User: The target is Darcynin, from an unclassified Rhizobacter.

Target sequence: MSRVHTFFMLLQATSHWRSLDAEQRAAFRERVLVLVFQNFPSLRLRQFETCASRWDTQCAEVAVWETPDLDEYHAAVEALHACEYFGRPYFEVINVIPTRGECWREDDFAVSQSCAL

Starting binder: GSEREAEEELLEMSRRLFRKFKEEFGLSDEEAERVLFNLIINMIKNNPRLRHISKEELRALIERAKREYSAQ

This is the structural model for those sequences.
């Protein structure tokens, strides 16, 4: 049985992240996309903000991880601990909510570069 | 800026996120509800304007967002 594992990771942005300006944040998000694409070609990562601007202390973000290989997911998380994403950190994990994908087709594993905001 | 305004903002966020989970991530209704509930319960714990909202109230709010989405 072929499966895509999907995880919704609730993140809290830290003061380190909030201290960056918009250009610095965009550059870092692009660096994460490149890191993921180069090292984890079967993994799809999309990340977006959940709060309206008036919920300043609730700058929660969601990272959505999709992969056929749980070892790939764990390795990617470890790689993010090795950089500022989880290492400084810019983001702290509040909760991880797994979901289950059903079968997939081979073309469903095409590498995605999108990071939803 | 009252608790009423924060609750209205929470409902609007729930509508937006439920739609996003359905349309961008292809979740079933049950999956979208579960993910949304788990995300929001963690958000409101640390928001003084929202901490009065019970789990029952949050579930009802999310059910409302689901019903409104389905009625489209």
């Amino acid at each position: 049985m072929s499966r895509v594992h999907t995880f919704f990771m609730l993140l809290q942005a830290t003061s380190h992240w909030r201290s960056l300006d918009a250009e610095q944040r965009a550059a870092f998000r692009e660096r994460v996309l490149v890191l993921v694409f180069q090292n984890f070609p079967s993994l799809r990562l999309r990340q977006f903000e959940t709060c309206a601007s008036r919920w300043d202390t609730q700058c929660a973000e969601v990272a959505v991880w999709e992969t056929p290989d749980l070892d790939e997911y764990h390795a990617a998380v470890e790689a993010l601990h090795a950089c500022e994403y989880f290492g400084r950190p810019y983001f702290e994990v509040i909760n991880v909510i797994p979901t289950r994908g059903e079968c997939w087709r081979e073309d469903d594993f095409a590498v995605s570069q999108s990071c939803a905001l | 800026g009252s608790e009423r305004e924060a609750e209205e903002e929470l409902l609007e966020m729930s509508r937006r996120l439920f739609r996003k989970f359905k349309e961008e991530f292809g979740l079933s209704d049950e999956e979208a509800e579960r993910v949304l509930f788990n995300l929001i319960i963690n958000m409101i714990k640390n928001n003084p304007r929202l901490r009065h909202i019970s789990k029952e109230e949050l579930r009802a709010l999310i059910e409302r967002a689901k019903r409104e989405y389905s009625a489209q």

Model: All structures and binding effects here are computed predictions, not measurements.

User: Round 1 changes the binder by Lys20Phe + Val35Trp + Met43Gln. The old residues touch target Phe48, Phe8 and Thr50, respectively. What happens?

Model: It ranks far lower than the start, which remains the reference. No reliable pose emerges. Tryptophan may crowd target Phe8, but any of the changes could be responsible.

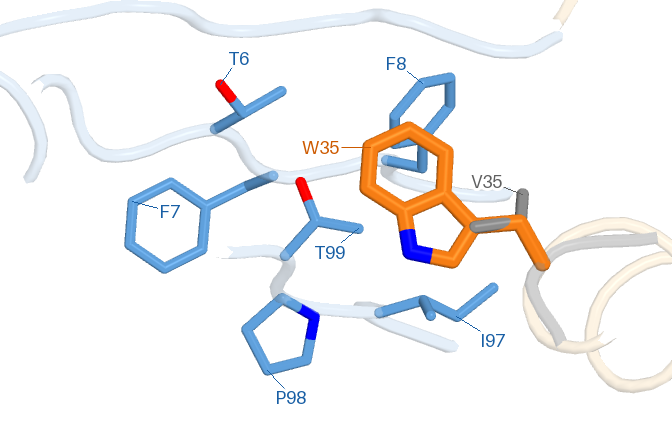
Val35Trp overlaid on the reference pose near target Phe8 and Ile97, with old side chains gray, new ones orange and target residues blue. Here and below, any dashes link polar atoms that lie close in one sampled model; only those that persist from model to model count as bonds in the text.

User: Round 2 is Leu27Phe + Glu31Asp + Asn42Tyr. Loop residue Leu27 contacts target Phe8, Glu31 grazes target Thr99 and Arg100, and Asn42 meets target Ile94.

Model: Predicted affinity decreases. Phe27 adds target Val64, Asp31 meets target Phe8 and Thr99, and Tyr42 hydrogen-bonds to target Gln12. However, the pose shifts and binder Phe21 and Phe25 leave target Phe8, perhaps displaced by the added bulk.

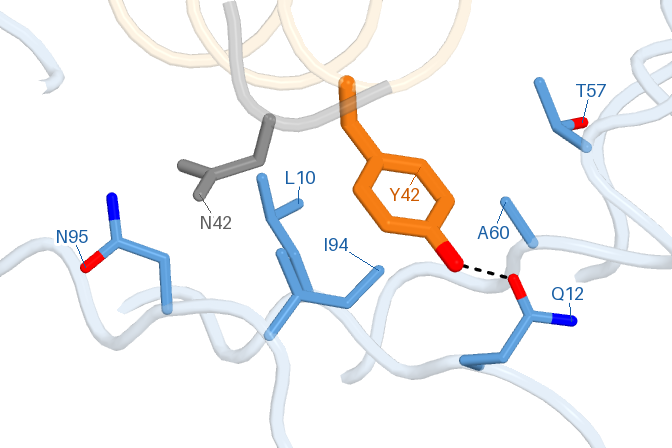
Asn42Tyr near target Gln12 and Ile94.

User: Round 3 tries Met13Phe + Lys20Glu + Leu27Arg. Met13, in helix 1, lies against target Cys51 and Trp55; the others touch target Phe48 and Phe8.

Model: This is predicted to bind far worse, with no dependable pose. New charges beside the target's aromatic rings may be unfavorable.

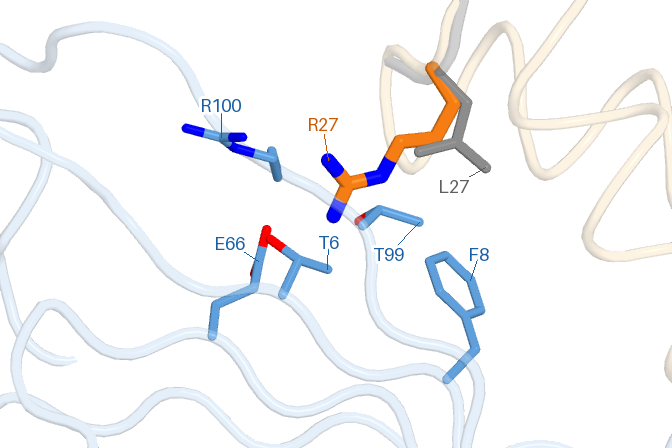
Leu27Arg overlaid on the reference pose near target Phe8.

User: Round 4 alters helix 2 with Leu39Trp + Asn42Met + Met43Trp. Leu39 covers target Leu10 and Val62, Asn42 target Ile94, and Met43 target Thr50.

Model: The design ranks far lower and cannot be placed with confidence. Two tryptophans may be too bulky for this helix face.

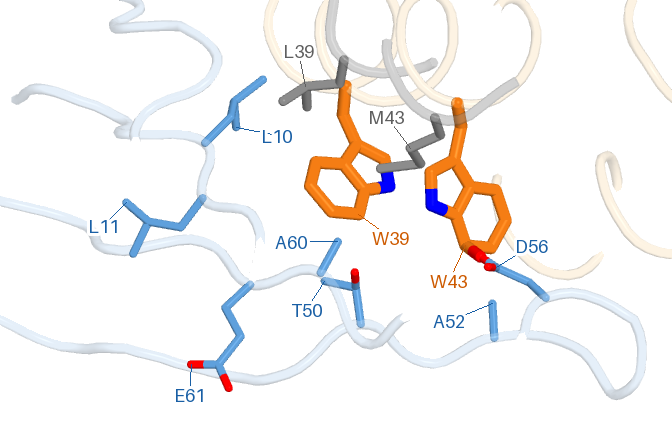
Leu39Trp + Met43Trp near target Leu10 and Thr50.

User: Round 5 is Glu24Ile + Phe25Ala + Asn38Gln. Glu24's backbone hydrogen-bonds to target Arg46, Phe25 contacts target Phe8, Arg46, Phe48 and Val64, and Asn38 touches target Ile97.

Model: Predicted affinity decreases sharply. Ile24 and Gln38 keep those contacts, but Ala25 only brushes target Arg46, and binder Arg16 loses its hydrogen bond to target Thr50. Uncovering the hydrophobic patch is the likeliest cost.

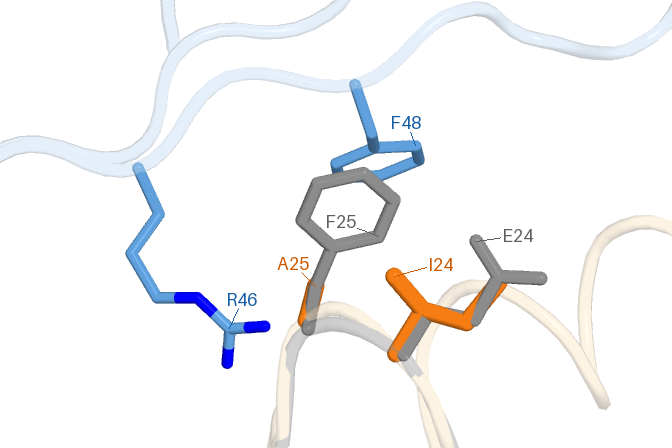
Phe25Ala + Glu24Ile near target Arg46 and Phe48, with the old binder overlaid on the new pose.

User: Round 6 combines Met13Phe + Glu31Asp + Met43Ala. The methionines cover target Thr50, Cys51 and Trp55, while Glu31 skims target Thr99 and Arg100.

Model: It ranks lower. Phe13 contacts target Thr50 and Trp55, and Asp31 hydrogen-bonds to target Arg100's backbone. Ala43 scarcely reaches target Trp55, so lost packing may outweigh those contacts.

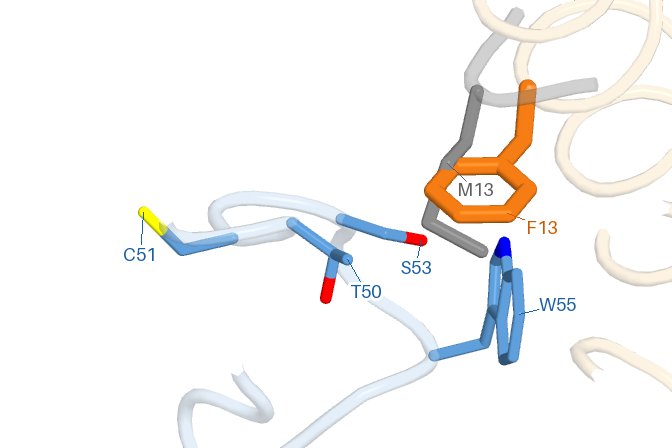
Met13Phe near target Thr50 and Trp55.

User: Round 7 is Arg16Lys + Lys20Gly. Arg16 hydrogen-bonds to target Thr50's backbone, and Lys20 rests on target Phe48.

Model: The variant is predicted to bind much worse, and its pose is uncertain. Lysine may not reproduce arginine's hydrogen bonding, while glycine removes packing and tends to weaken helices.

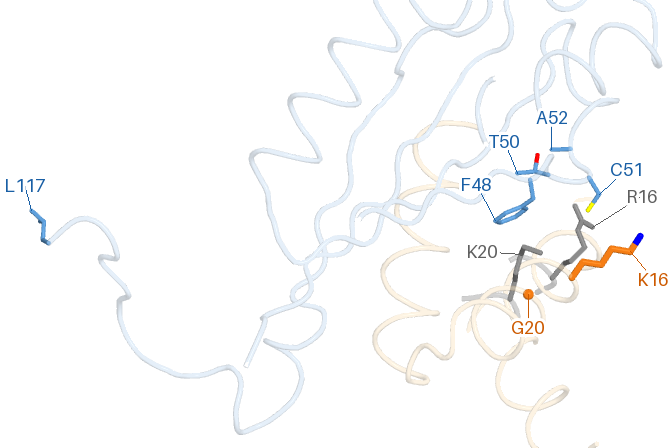
Arg16Lys + Lys20Gly near target Phe48 and Thr50.

User: Round 8 pairs Met13Phe + Leu27Ile. Met13 touches target Cys51 and Trp55, and Leu27 target Phe8.

Model: Predicted affinity increases, making this the reference. Phe13 meets target Thr50 and Trp55, Ile27 keeps target Phe8, and binder Asn38 gains a hydrogen bond to target Asn95. Aromatic packing may help, which would implicate Phe13's companion changes in rounds 3 and 6.

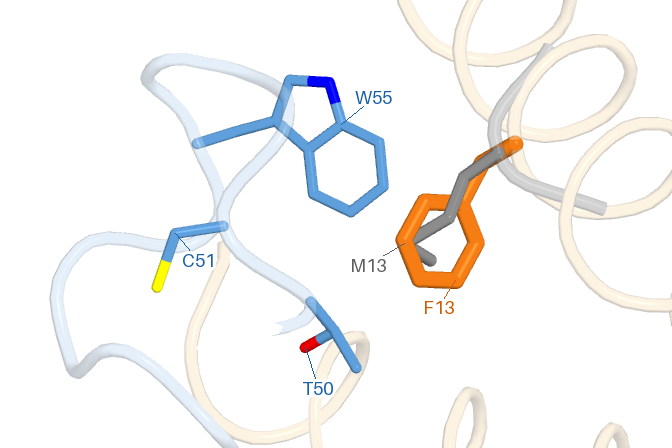
Met13Phe beside target Thr50, Cys51 and Trp55.

User: Round 9 is Leu17Ile + Glu24Ala + Phe25Met. Leu17 grazes target Phe48 and Thr50, Glu24's backbone bonds to target Arg46, and Phe25 covers the patch around target Phe48.

Model: It ranks far lower, without a trustworthy pose. Flexible methionine may substitute poorly for the flat ring.

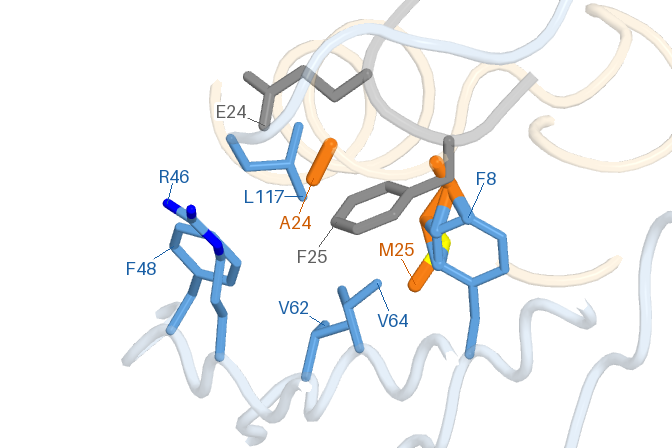
Phe25Met + Glu24Ala near target Arg46, Phe48 and Val64.

User: Round 10 tries Ala6Asp + Glu31Asp + Leu36Ile. Ala6 and Leu36 lack steady target contacts; Glu31 now touches target Thr99 and bonds to target Arg100's backbone.

Model: This is predicted to bind better and becomes the reference. Asp6 touches target Trp55 and forms a salt bridge with target Arg54, which binder Glu5 now also bridges. Asp31 preserves the old contacts, and Ile36 stays off the interface. Charge pairing plausibly helps, though it is not isolated.

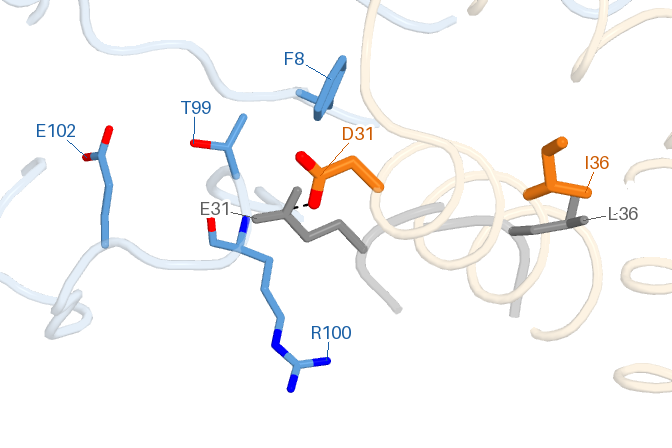
Glu31Asp + Leu36Ile with target Thr99 and Arg100.

User: Round 11 is Phe21Ile + Phe25Val. Phe21 contacts target Phe8, Phe48 and Val62; Phe25 contacts target Arg46, Phe48 and Val64.

Model: Predicted affinity decreases greatly. Ile21 hardly reaches target Phe48, and Val25 touches only target Phe8 and Val64. Smaller branched side chains probably cannot cover this broad surface.

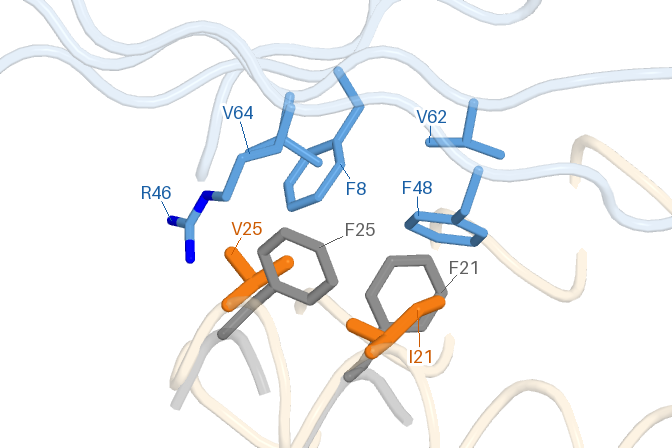
Phe25Val + Phe21Ile near target Phe8, Phe48 and Val64.

User: Round 12 brings Ile27Val + Asn38Ser + Ile40Leu. Ile27 touches target Phe8, Asn38 bonds to target Asn95 and touches target Ile97, and Ile40 has no steady contact.

Model: It ranks higher and is the new reference. Val27 keeps target Phe8, Ser38 keeps only the hydrogen bond, and Leu40 remains off the interface. Binder Asn46 gains a hydrogen bond to target Gln12, while Asp6 loosens from target Trp55. Smaller side chains may let helix 2 settle, but the contacts give no clear explanation.

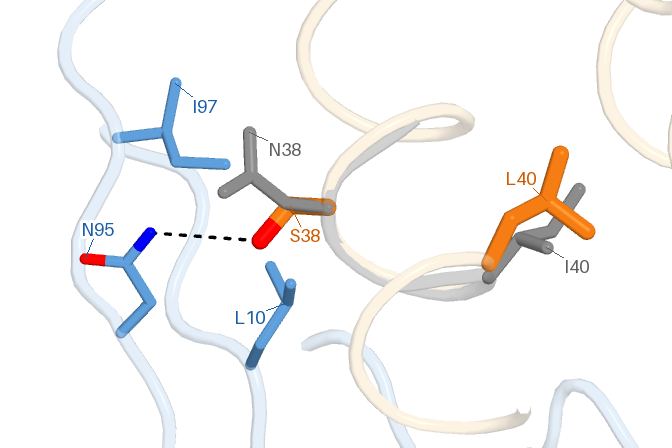
Asn38Ser + Ile40Leu with target Asn95 and Ile97.

User: Round 13 is Asp6Lys + Leu39Ile + Asn42Tyr. Asp6 grazes target Trp55, Leu39 covers target Leu10, Thr50 and Val62, and Asn42 bonds to target Gln12 and touches target Ile94.

Model: The design is predicted to bind worse. Those contacts persist and Tyr42 adds target Ala60, but binder Ser38 and Asn46 lose their hydrogen bonds. Tyrosine may disturb its neighbors, as it may have in round 2, and lysine may repel target Arg54.

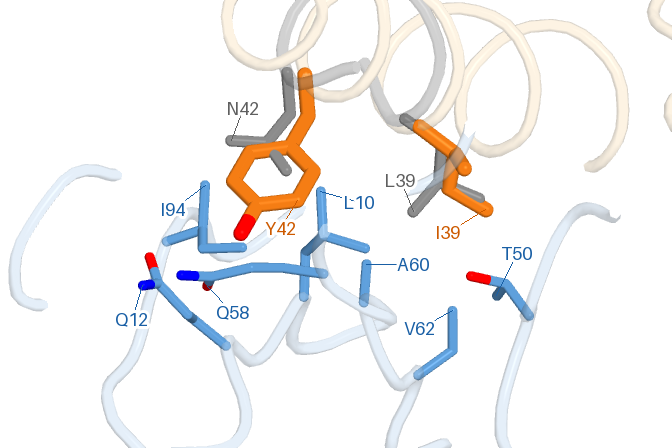
Asn42Tyr + Leu39Ile near target Leu10, Gln12 and Ile94.

User: Round 14 tries Leu10Gln + Glu24Ala + Glu30Lys. Binder Leu10 lies against target Trp55, Glu24's backbone bonds to target Arg46, and Glu30 forms a salt bridge with target Arg100.

Model: It ranks much lower. Gln10 and Ala24 only skim their partners, and Lys30 has no steady contact. Reversing the charge beside an arginine and putting a polar group beside a tryptophan probably both hurt.

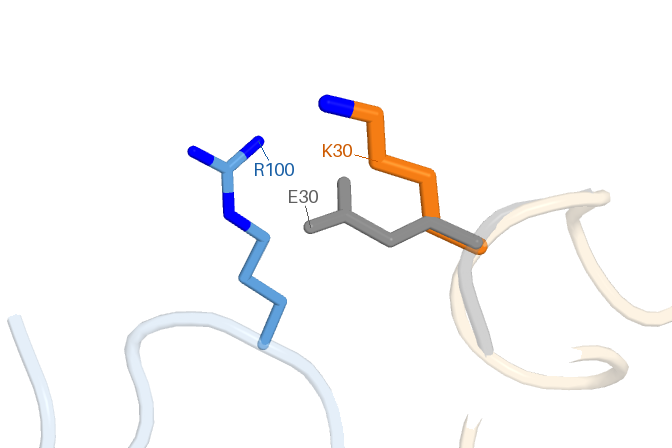
Glu30Lys with target Arg100.

User: Round 15 is Leu17Trp + Phe25Met + Arg34Asn. Leu17 touches target Thr50, Phe25 covers target Arg46, Phe48 and Val64, and Arg34 bonds to target Pro98's backbone.

Model: Predicted affinity decreases steeply. Trp17 adds target Glu49 and Val62 and hydrogen-bonds to target Thr50, but binder Leu10 and Phe13 lose packing, perhaps pushed away. Met25 loses target Arg46, and Asn34 seems too short to reach target Pro98.

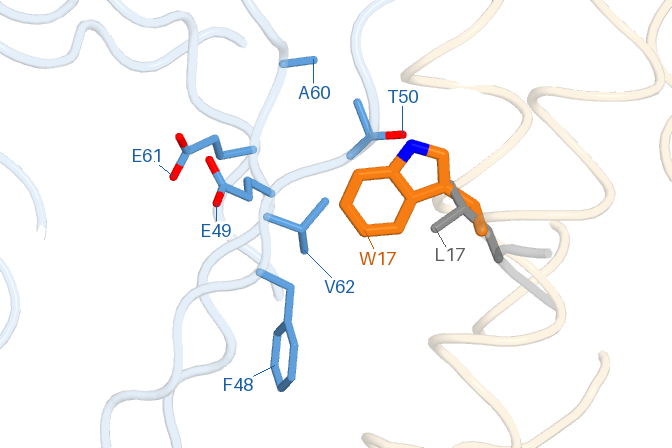
Leu17Trp near target Glu49, Thr50 and Val62.

User: Round 16 is Asp31Met + Ser38Ile + Asn46Glu. These residues hydrogen-bond to target Arg100's backbone, Asn95 and Gln12, respectively.

Model: It ranks lower. Met31 contacts target Ile97 and Thr99, Ile38 target Leu10 and Ile97, and Glu46 target Gln58. The hydrogen bonds disappear, along with binder Glu30's salt bridge and Arg34's backbone contact. Added packing apparently cannot replace this polar network.

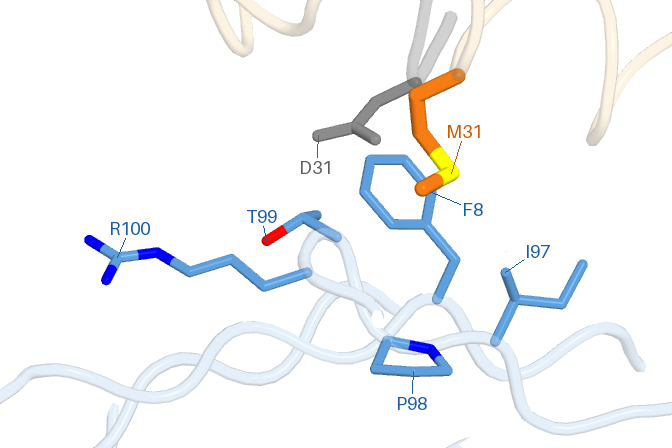
Asp31Met near target Ile97, Thr99 and Arg100.

User: Which design is best overall, and what does this target want?

Model: The round 12 design ranks far higher than the start and has a confidently predicted interface. It carries Ala6Asp + Met13Phe + Leu27Val + Glu31Asp + Leu36Ile + Asn38Ser + Ile40Leu.

Final binder: GSEREDEEELLEFSRRLFRKFKEEFGVSDEDAERVIFSLLINMIKNNPRLRHISKEELRALIERAKREYSAQ

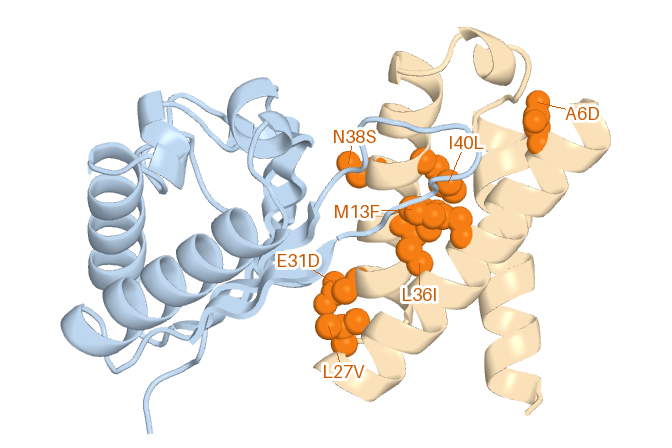
The final complex, with the target pale blue, the binder pale orange and side chains differing from the start as orange spheres.

Changes always came in groups, so individual preferences are inferred. The predictions favor a hydrophobic center: binder Phe21 and Phe25 over target Phe8, Phe48, Val62 and Val64, flanked by compact Val27, Val35 and Leu39 and the long chain of Lys20. Binder Leu10, Phe13 and Met43 suit the target loop from Thr50 to Trp55.

Around that center, they favor polar partners. Binder Arg16 and Arg34 reach the target backbone, acidic Glu30 and Asp31 meet target Arg100, and Ser38, Asn42 and Asn46 hydrogen-bond to target Asn95 and Gln12. An acid near target Arg54 may help, although Asp6's salt bridge is absent from the final model.

The predictions argue against replacing the central phenylalanines with smaller residues, crowding the helix faces with tryptophan or tyrosine, placing lysine opposite the target's arginines, and trading hydrogen bonds for extra hydrophobic contact.